Fitting a nanobody to a mixed helix and strand surface on a DUF4312 protein

The chemical problem at this site is that greasy and charged groups sit side by side. Helical and strand segments present phenylalanines and valines among glutamates and lysines, so a binder has to cover the former without stranding the latter away from water. The target is a DUF4312 family protein from Bacillota, possibly just one domain of it. All structures and binding outcomes here are predictions, with no measured affinities behind them.

Target sequence: MYKELKHTLSLRGTGESKERAFNDVFSQIKPLVAKTFSNIVLQIEPQEVEVVSAIETSYTEKFLGILFPRKRIRYDIAVNITVRLRMIDMTEIQFEKRNEELSTVQRVLRMQ

Starting nanobody: DVQLVESGGGLVQAGGSLGLSCAASGTNSFILRAGWYRQAPGKQREMVATSWFGFPPKYADSAKGRFTISRDNAKNTVYLQMNSLKPEDTAVYYCNYLLNIEAGRLENYWGQGTQVTVSS

Predicted structure:
Amino acid sequence: MYKELKHTLSLRGTGESKERAFNDVFSQIKPLVAKTFSNIVLQIEPQEVEVVSAIETSYTEKFLGILFPRKRIRYDIAVNITVRLRMIDMTEIQFEKRNEELSTVQRVLRMQ
Amino acid sequence: DVQLVESGGGLVQAGGSLGLSCAASGTNSFILRAGWYRQAPGKQREMVATSWFGFPPKYADSAKGRFTISRDNAKNTVYLQMNSLKPEDTAVYYCNYLLNIEAGRLENYWGQGTQVTVSS
């Protein structure tokens, strides 16, 4: 049966730019939905994003421990993302159970 | 000070095409979501196309197969290519951006609108 529902995900992301931090968050949506729901997910549509925390951290990175110091910036975000899911409920599909065993002749023919 | 400016509107015959653009100025902010909306006289504003960063675009049923939203993040510009235009597409078209202005702050901005008129 076709289903639609809204679901809110809490996710954290990181990156060296705001774009990369949000991309890190959004890339987690599909895998997390797949783990959370046993249904076949046809579509994931973002609806709302709420930023819970956002931290910009500056640090110095040195090549070879002491050479070529470079200033680096890391963005860390935590967001609540509301998505609309369109899914197929597999529990409403009845499968006919069959048991097929290959005869000895059939096994020999497939091994050739 | 963030300002969105639409361009590309005008008068076109039915079956024709128009390309709309929306440019943001006064910011180097990241566009989290971009959208095109329209409002015909006497009607409520309706979504035409939306594009969340990292996701496929979504279109209104009336626009599917005819309109294409795209973006150029380097220019902070979003486009709407409109093909096979019909008189019922006549409306003022607005762009909308959801921008990350500061760490943790997301704000919506709207353009002033551009008129699209499709003659029969």

Numbering is sequential along each chain, not an antibody scheme. Swaps are always in the binder, and each candidate is built on and compared with the parent, the best design so far.

The first candidate makes N100F and G104E in CDR3. N100 only grazes target K18 and F22, and G104 grazes target V51 and A54. Computed binding goes up, and this becomes the parent. F100 packs against target K18, F22 and V51, E104 rests on target A54, and the backbone of binder N28 gains a hydrogen bond to target K18. The ring plausibly covers nonpolar surface that asparagine left open, though either swap could contribute.

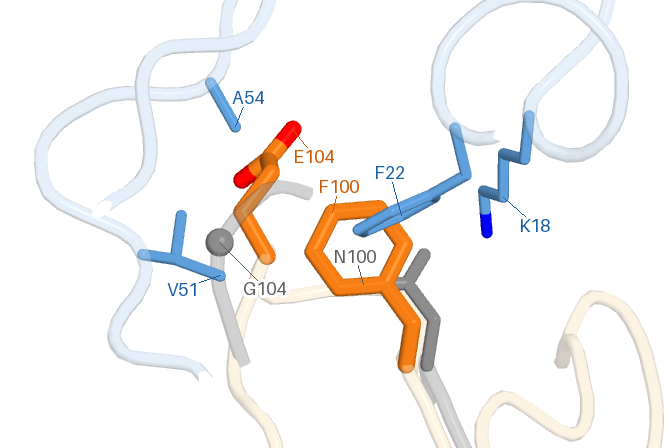
N100F and G104E beside target K18, F22, V51 and A54, with old side chains gray, new ones orange and target residues blue. Dashes in these pictures mark polar contacts in a single prediction; only those that persist from model to model count as bonds in the text.

Candidate 2 combines L32W, F55Y and L106F. L32 in CDR1 sits against target F22, F26 and V49, F55 in CDR2 against target F26, I29 and P46, and L106 against target V49 and V51. Computed binding goes down sharply, so the parent stays. The model cannot place the binder reliably, and enlarging three packed side chains may overcrowd the interface.

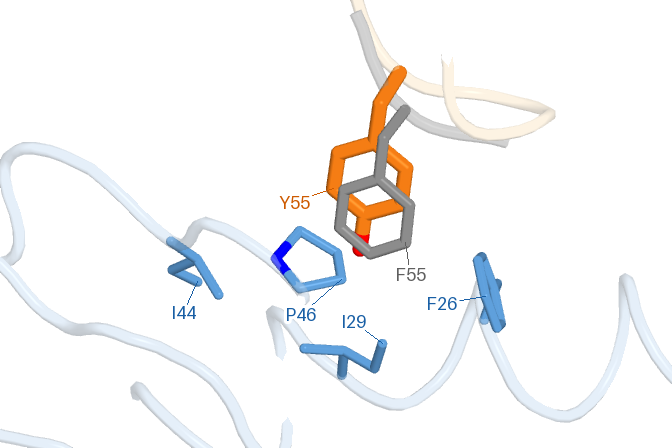
F55Y with target F26, I29, I44 and P46.

Candidate 3 carries L32F, K58T and I101K. L32 lies on the same nonpolar patch, K58 forms a salt bridge with target E45 while sitting near target R84, and I101 brushes target K18. It is expected to be a weaker binder and is dropped. F32 keeps leucine's partners, T58 touches E45 without a charge to pair with it, K101 finds no steady partner, and binder N28 loses its hydrogen bond. The missing salt bridge is a reasonable suspect.

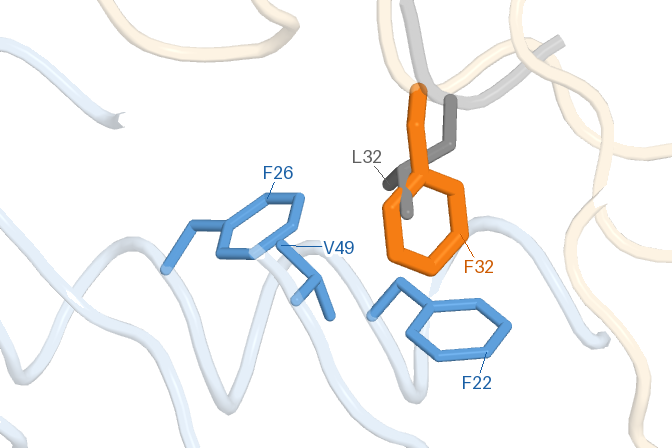
L32F with target F22, F26 and V49.

Candidate 4 pairs F53S with F55Y in CDR2. F53 lies across target E19, F22, N23 and F26, while F55 covers target F26, I29 and P46. The pair is predicted to be strongly deleterious and is discarded. No dependable pose emerges. Serine gives up a broad nonpolar face, and tyrosine may push a hydroxyl into greasy surroundings.

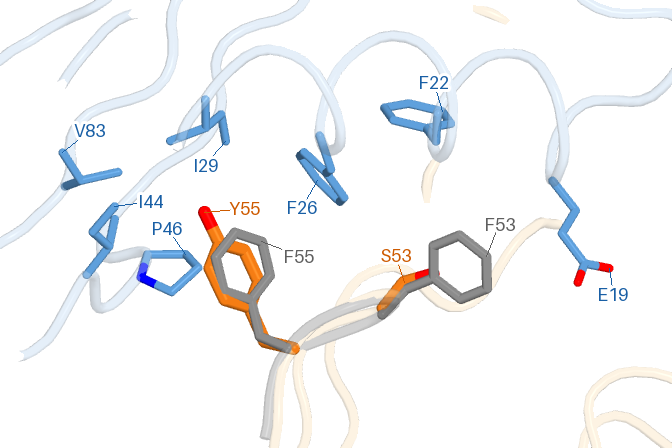
F53S and F55Y overlaid on the parent's pose, near target E19, F22, F26, I29 and P46.

Candidate 5 tries N28Q, F30H and F100M. The N28 backbone bonds to target K18, F30 packs on target K18, E19 and F22, and F100 on target K18, F22 and V51. It badly underperforms the parent in silico. Its placement is uncertain, but replacing both phenylalanines around target F22 with a polar ring and a flexible chain probably loosens that cluster.

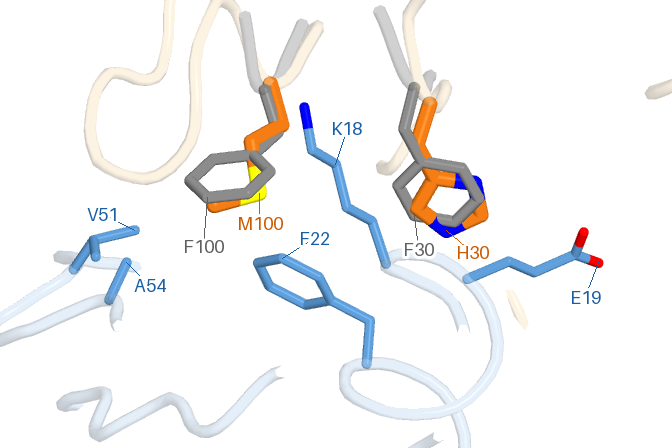
F30H and F100M near target K18, E19, F22 and V51.

Candidate 6 brings L32Y, F100W and I101L. L32 and F100 both lean on target F22, and I101 just reaches target K18. These swaps are predicted to destabilize the complex severely and are not kept. With no trustworthy pose, I can only guess that two bulkier rings, each bearing a polar group, fit poorly here.

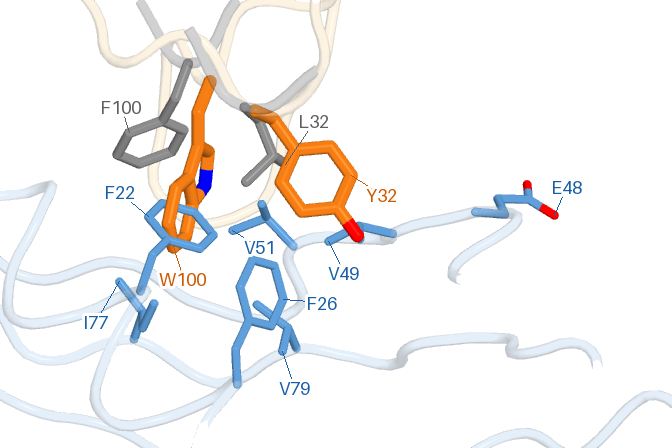
L32Y and F100W overlaid on the parent's pose, near target F22, F26, V49 and V51.

Candidate 7 has L32F, F100P and E102P. L32 and F100 again supply packing around target F22, while E102 skims target K18. Computed binding goes far down, leaving the parent in place. The binder has no well-defined position. Since F32 could be placed in candidate 3, the prolines look more suspect, as they remove a ring and constrain the CDR3 backbone.

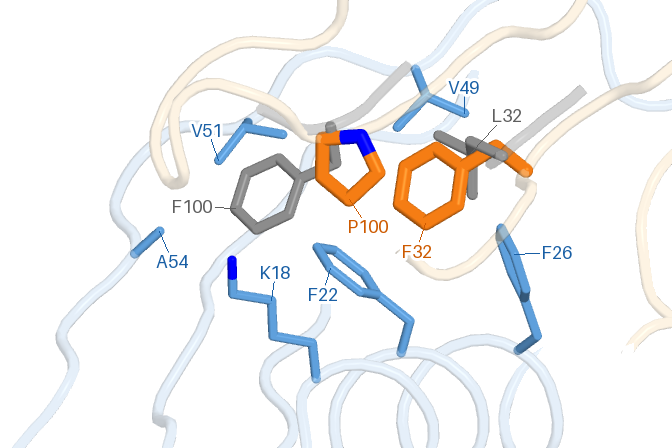
L32F and F100P near target F22, F26, V49 and V51.

In candidate 8 the swaps are F53G, F100Q and L106S. F53 and F100 both touch target F22, and L106 covers target V49 and V51. A much weaker binder is expected, and it is set aside. The prediction settles on no clear arrangement, perhaps because so much nonpolar surface disappears at once.

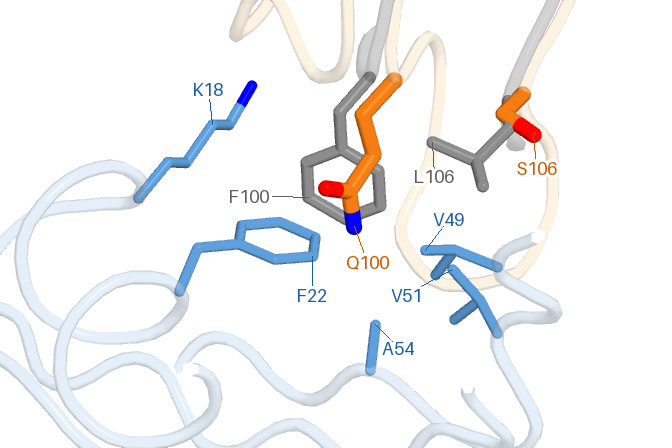
F100Q and L106S overlaid on the parent's pose, near target K18, F22, V49 and V51.

Candidate 9 uses N28R, F55Y and F100L. N28 meets target K18 through its backbone, F55 packs on target F26, I29 and P46, and F100 on target K18, F22 and V51. The set is predicted to be highly deleterious, so the parent stands. The pose is again unreliable. F55Y keeps appearing in poor candidates, but never alone, so its share is unknown.

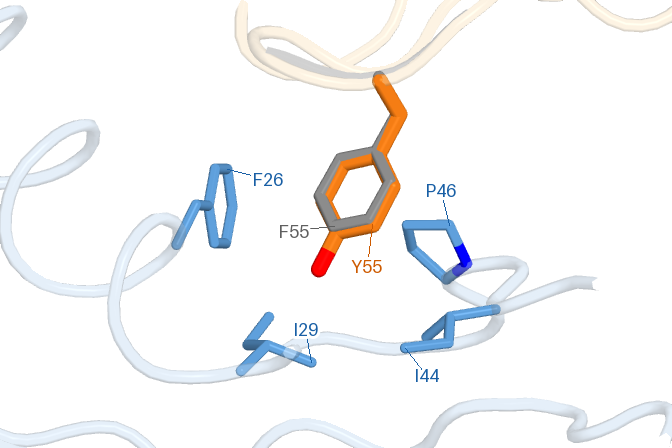
F55Y overlaid on the parent's pose, near target F26, I29, I44 and P46.

Candidate 10 makes L32I, F53L and I101S. L32 contacts target F22, F26 and V49, F53 contacts target E19, F22, N23 and F26, and I101 hardly meets target K18. It outperforms the parent in silico and replaces it. I32 lets go of V49, L53 lets go of E19, S101 stays marginal, and binder N28 loses its hydrogen bond. Meanwhile binder W52 gains target F26, F55 gains target I44, and L106 gains target E50. Smaller nonpolar side chains may let their neighbors settle closer.

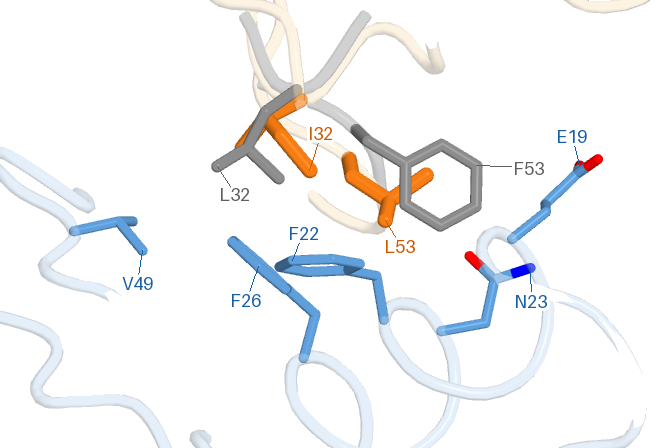
L32I and F53L with target E19, F22, N23, F26 and V49.

Candidate 11 joins G54N to L106R. G54 has no steady partner, and L106 lies along target V49, E50 and V51. Computed binding goes down steeply, and neither swap is kept. N54 grazes target N23, F26 and S27. R106 touches V49 and hydrogen bonds to its backbone, but leaves E50 and V51. The new bond may not repay the lost packing, or the loop may need its glycine.

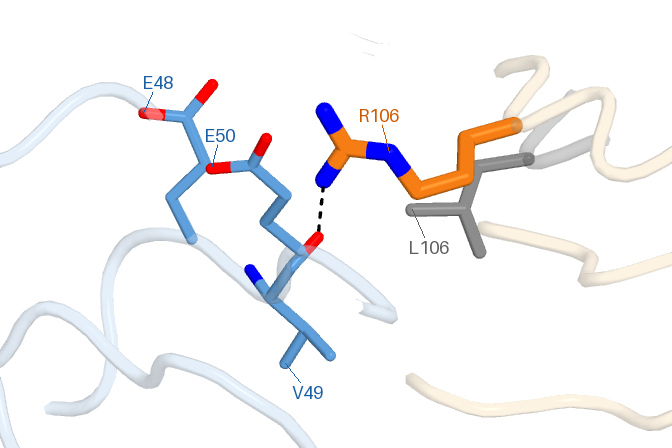
L106R near target E48, V49 and E50, with the parent overlaid on the new pose.

Candidate 12 contains I32R, W52F and S101N. I32 sits on target F22 and F26, and S101 brushes target K18. W52 spans target F26 and P46 through V49, hydrogen bonding to the P46 backbone. The combination is predicted to destabilize the complex greatly and is rejected. No credible pose results. Arginine would bring charge into an aromatic patch, and phenylalanine lacks tryptophan's NH donor.

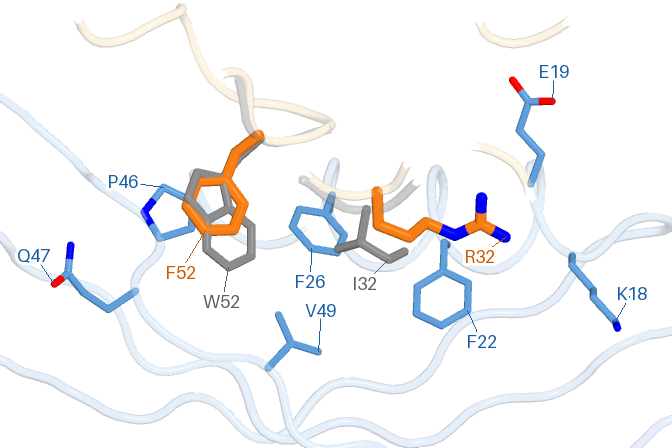
I32R and W52F overlaid on the parent's pose, near target F22, F26, P46, Q47 and V49.

Candidate 13 tests L53V and F55I. L53 packs on target F22, N23 and F26, and F55 on target F26, I29, I44 and P46. The pair is predicted to be roughly neutral, and the parent is retained. V53 keeps its partners, while I55 holds only F26 and P46. Binder W52 loses its hydrogen bond and target E48, and E104 leaves target A54, but binder N73 gains a hydrogen bond to target E19, which may partly compensate.

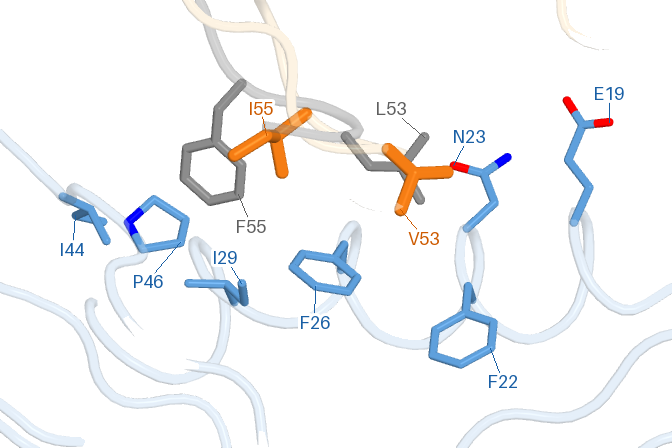
L53V and F55I with target F22, N23, F26, I29, I44 and P46.

Candidate 14 introduces I32F, L53F and L106V. I32 touches target F22 and F26, L53 touches those and target N23, and L106 runs along target V49 to V51. It is expected to be a stronger binder and becomes the parent. F32 adds V49, F53 sits on N23 and F26, and V106 keeps only V51. Binder W52 and F55 lose target F26, and F100 loses target K18. The ring at 32 may take over space the shorter valine vacates, though the contacts alone do not explain the gain.

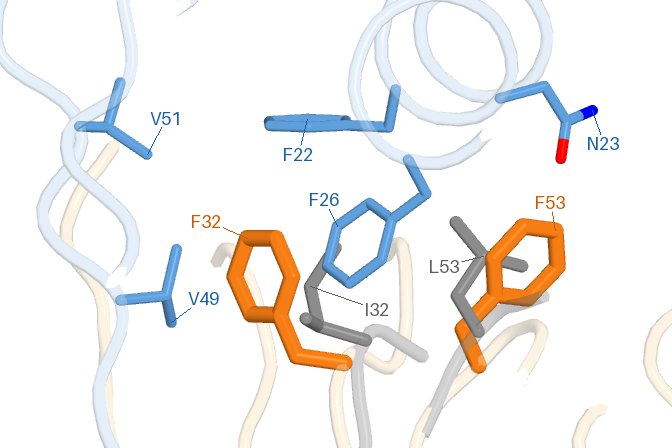
I32F and L53F with target F22, N23, F26, V49 and V51.

Candidate 15 applies N28S, K58T and S101K. N28 and S101 now lack steady partners, while K58 pairs with target E45. It underperforms in silico and is not adopted. S28 and K101 make no lasting contact, and T58 scarcely reaches E45, although binder E104 gains packing on target S53 and A54 and a hydrogen bond to the A54 backbone. The salt bridge is again the likely cost, but both K58T candidates also carry K101.

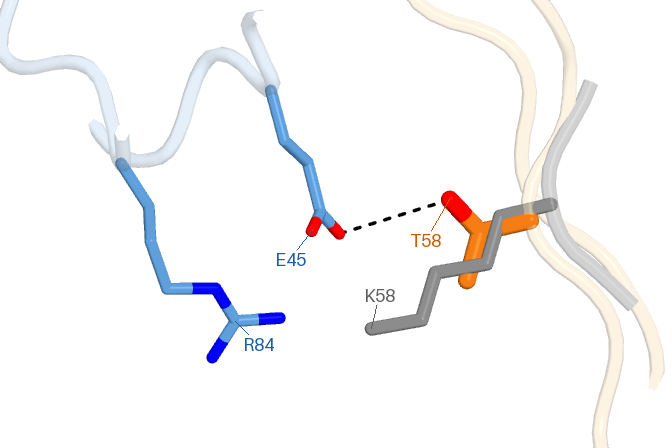
K58T with target E45 and R84.

Candidate 16 combines F32R, F100N and E104D. F32 covers target F22, F26 and V49, F100 covers target F22 and V51, and E104 skims target K18 and A54. Computed binding goes down heavily, so the parent stays. The complex cannot be modelled with confidence, plausibly because charged and polar groups replace two rings on nonpolar surface.

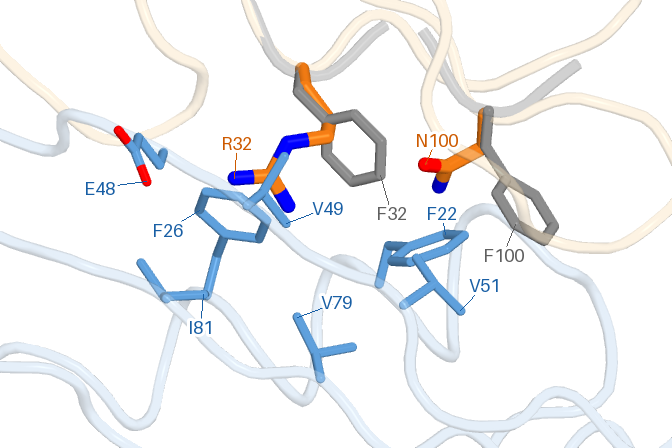
F32R and F100N overlaid on the parent's pose, near target F22, F26, V49 and V51.

Candidate 17 makes N28D, F32L and F100L. N28 has no regular contact, while F32 and F100 share target F22. It is expected to bind far more weakly and is dropped. There is no reliable pose to inspect. Leucine served at 32 in earlier parents, so suspicion leans toward the other swaps or the loss of both rings together.

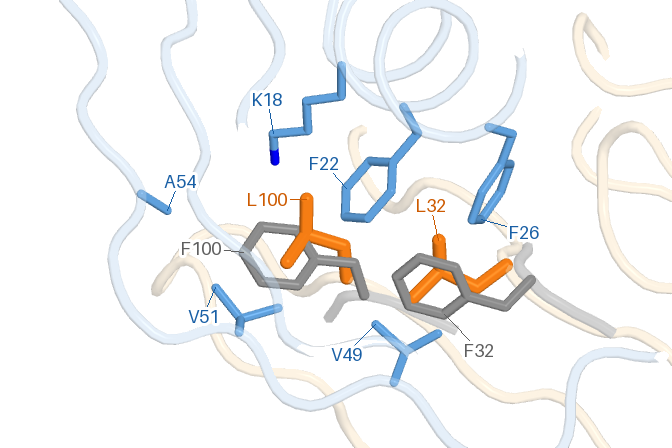
F32L and F100L near target F22, F26, V49 and V51.

Candidate 18 pairs F53P and G54S. F53 rests on target N23 and F26, and G54 grazes target K30. The pair is predicted to be very deleterious and is not kept. P53 retains only F26, and S54 brushes N23 and F26. Binder W52 regains target F26, but V106 loses target V51. Adding proline and removing glycine may distort the CDR2 turn.

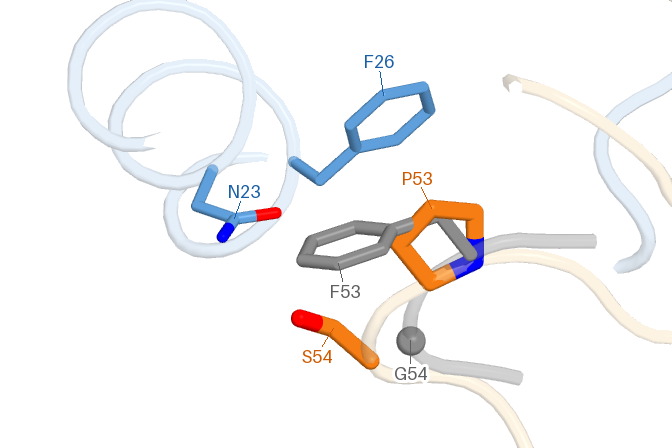
F53P and G54S with target N23 and F26.

Candidate 19 carries F30I, F32M and F100L. F30 packs on target E19 and F22, F32 on target F22, F26 and V49, and F100 on target F22 and V51. It underperforms by a wide margin in silico, and the parent stands. No convincing pose is found. All the replacements are hydrophobic, which suggests that ring shape or size matters around F22.

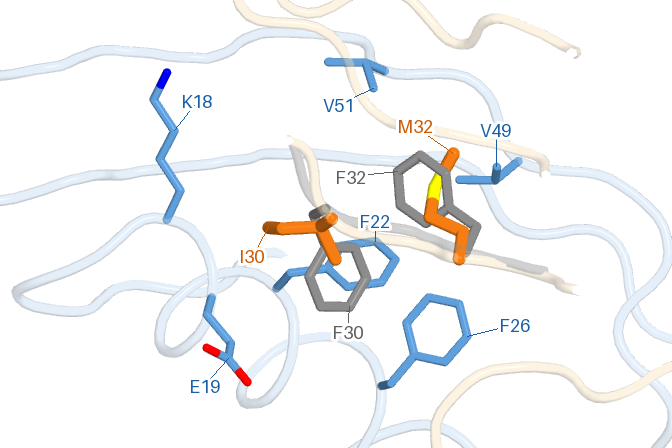
F30I and F32M near target K18, E19, F22, F26 and V49.

The best design overall is candidate 14, which differs from the start by L32F, N100F, I101S, G104E and L106V. It is predicted to bind far better than the starting nanobody, with a confidently modelled interface.

Final sequence: DVQLVESGGGLVQAGGSLGLSCAASGTNSFIFRAGWYRQAPGKQREMVATSWFGFPPKYADSAKGRFTISRDNAKNTVYLQMNSLKPEDTAVYYCNYLLFSEAERVENYWGQGTQVTVSS

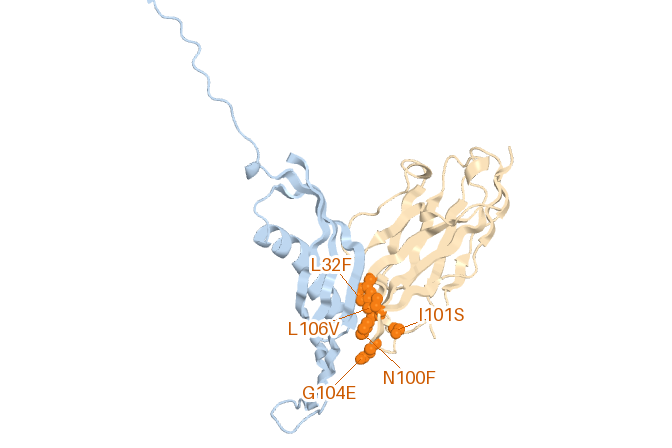
The final complex, with the target pale blue, the binder pale orange and side chains that differ from the start as orange spheres.

For this target, the predictions favor nonpolar cover over its F22, F26, V49 and V51. Binder F30, F32 and F100 gather around target F22, with leucine and isoleucine also workable at 32. Position 53 takes phenylalanine, leucine or valine against target N23 and F26, and 106 takes valine or leucine against target V51. Binder W52 lies along target P46 to V49 and bonds to the P46 backbone, F55 covers target I29, K30, I44 and P46, and K58 supplies a positive charge for target E45.

The predictions disfavor candidates that put arginine on the nonpolar patch, oversized or hydroxyl-bearing rings at 32 and 55, small polar residues at 53 and 106, or prolines in the contact loops. Every candidate that replaces binder F100 or G54 also fares much worse. Because all swaps came in groups, these preferences are inferred from patterns, and none is established for a single position.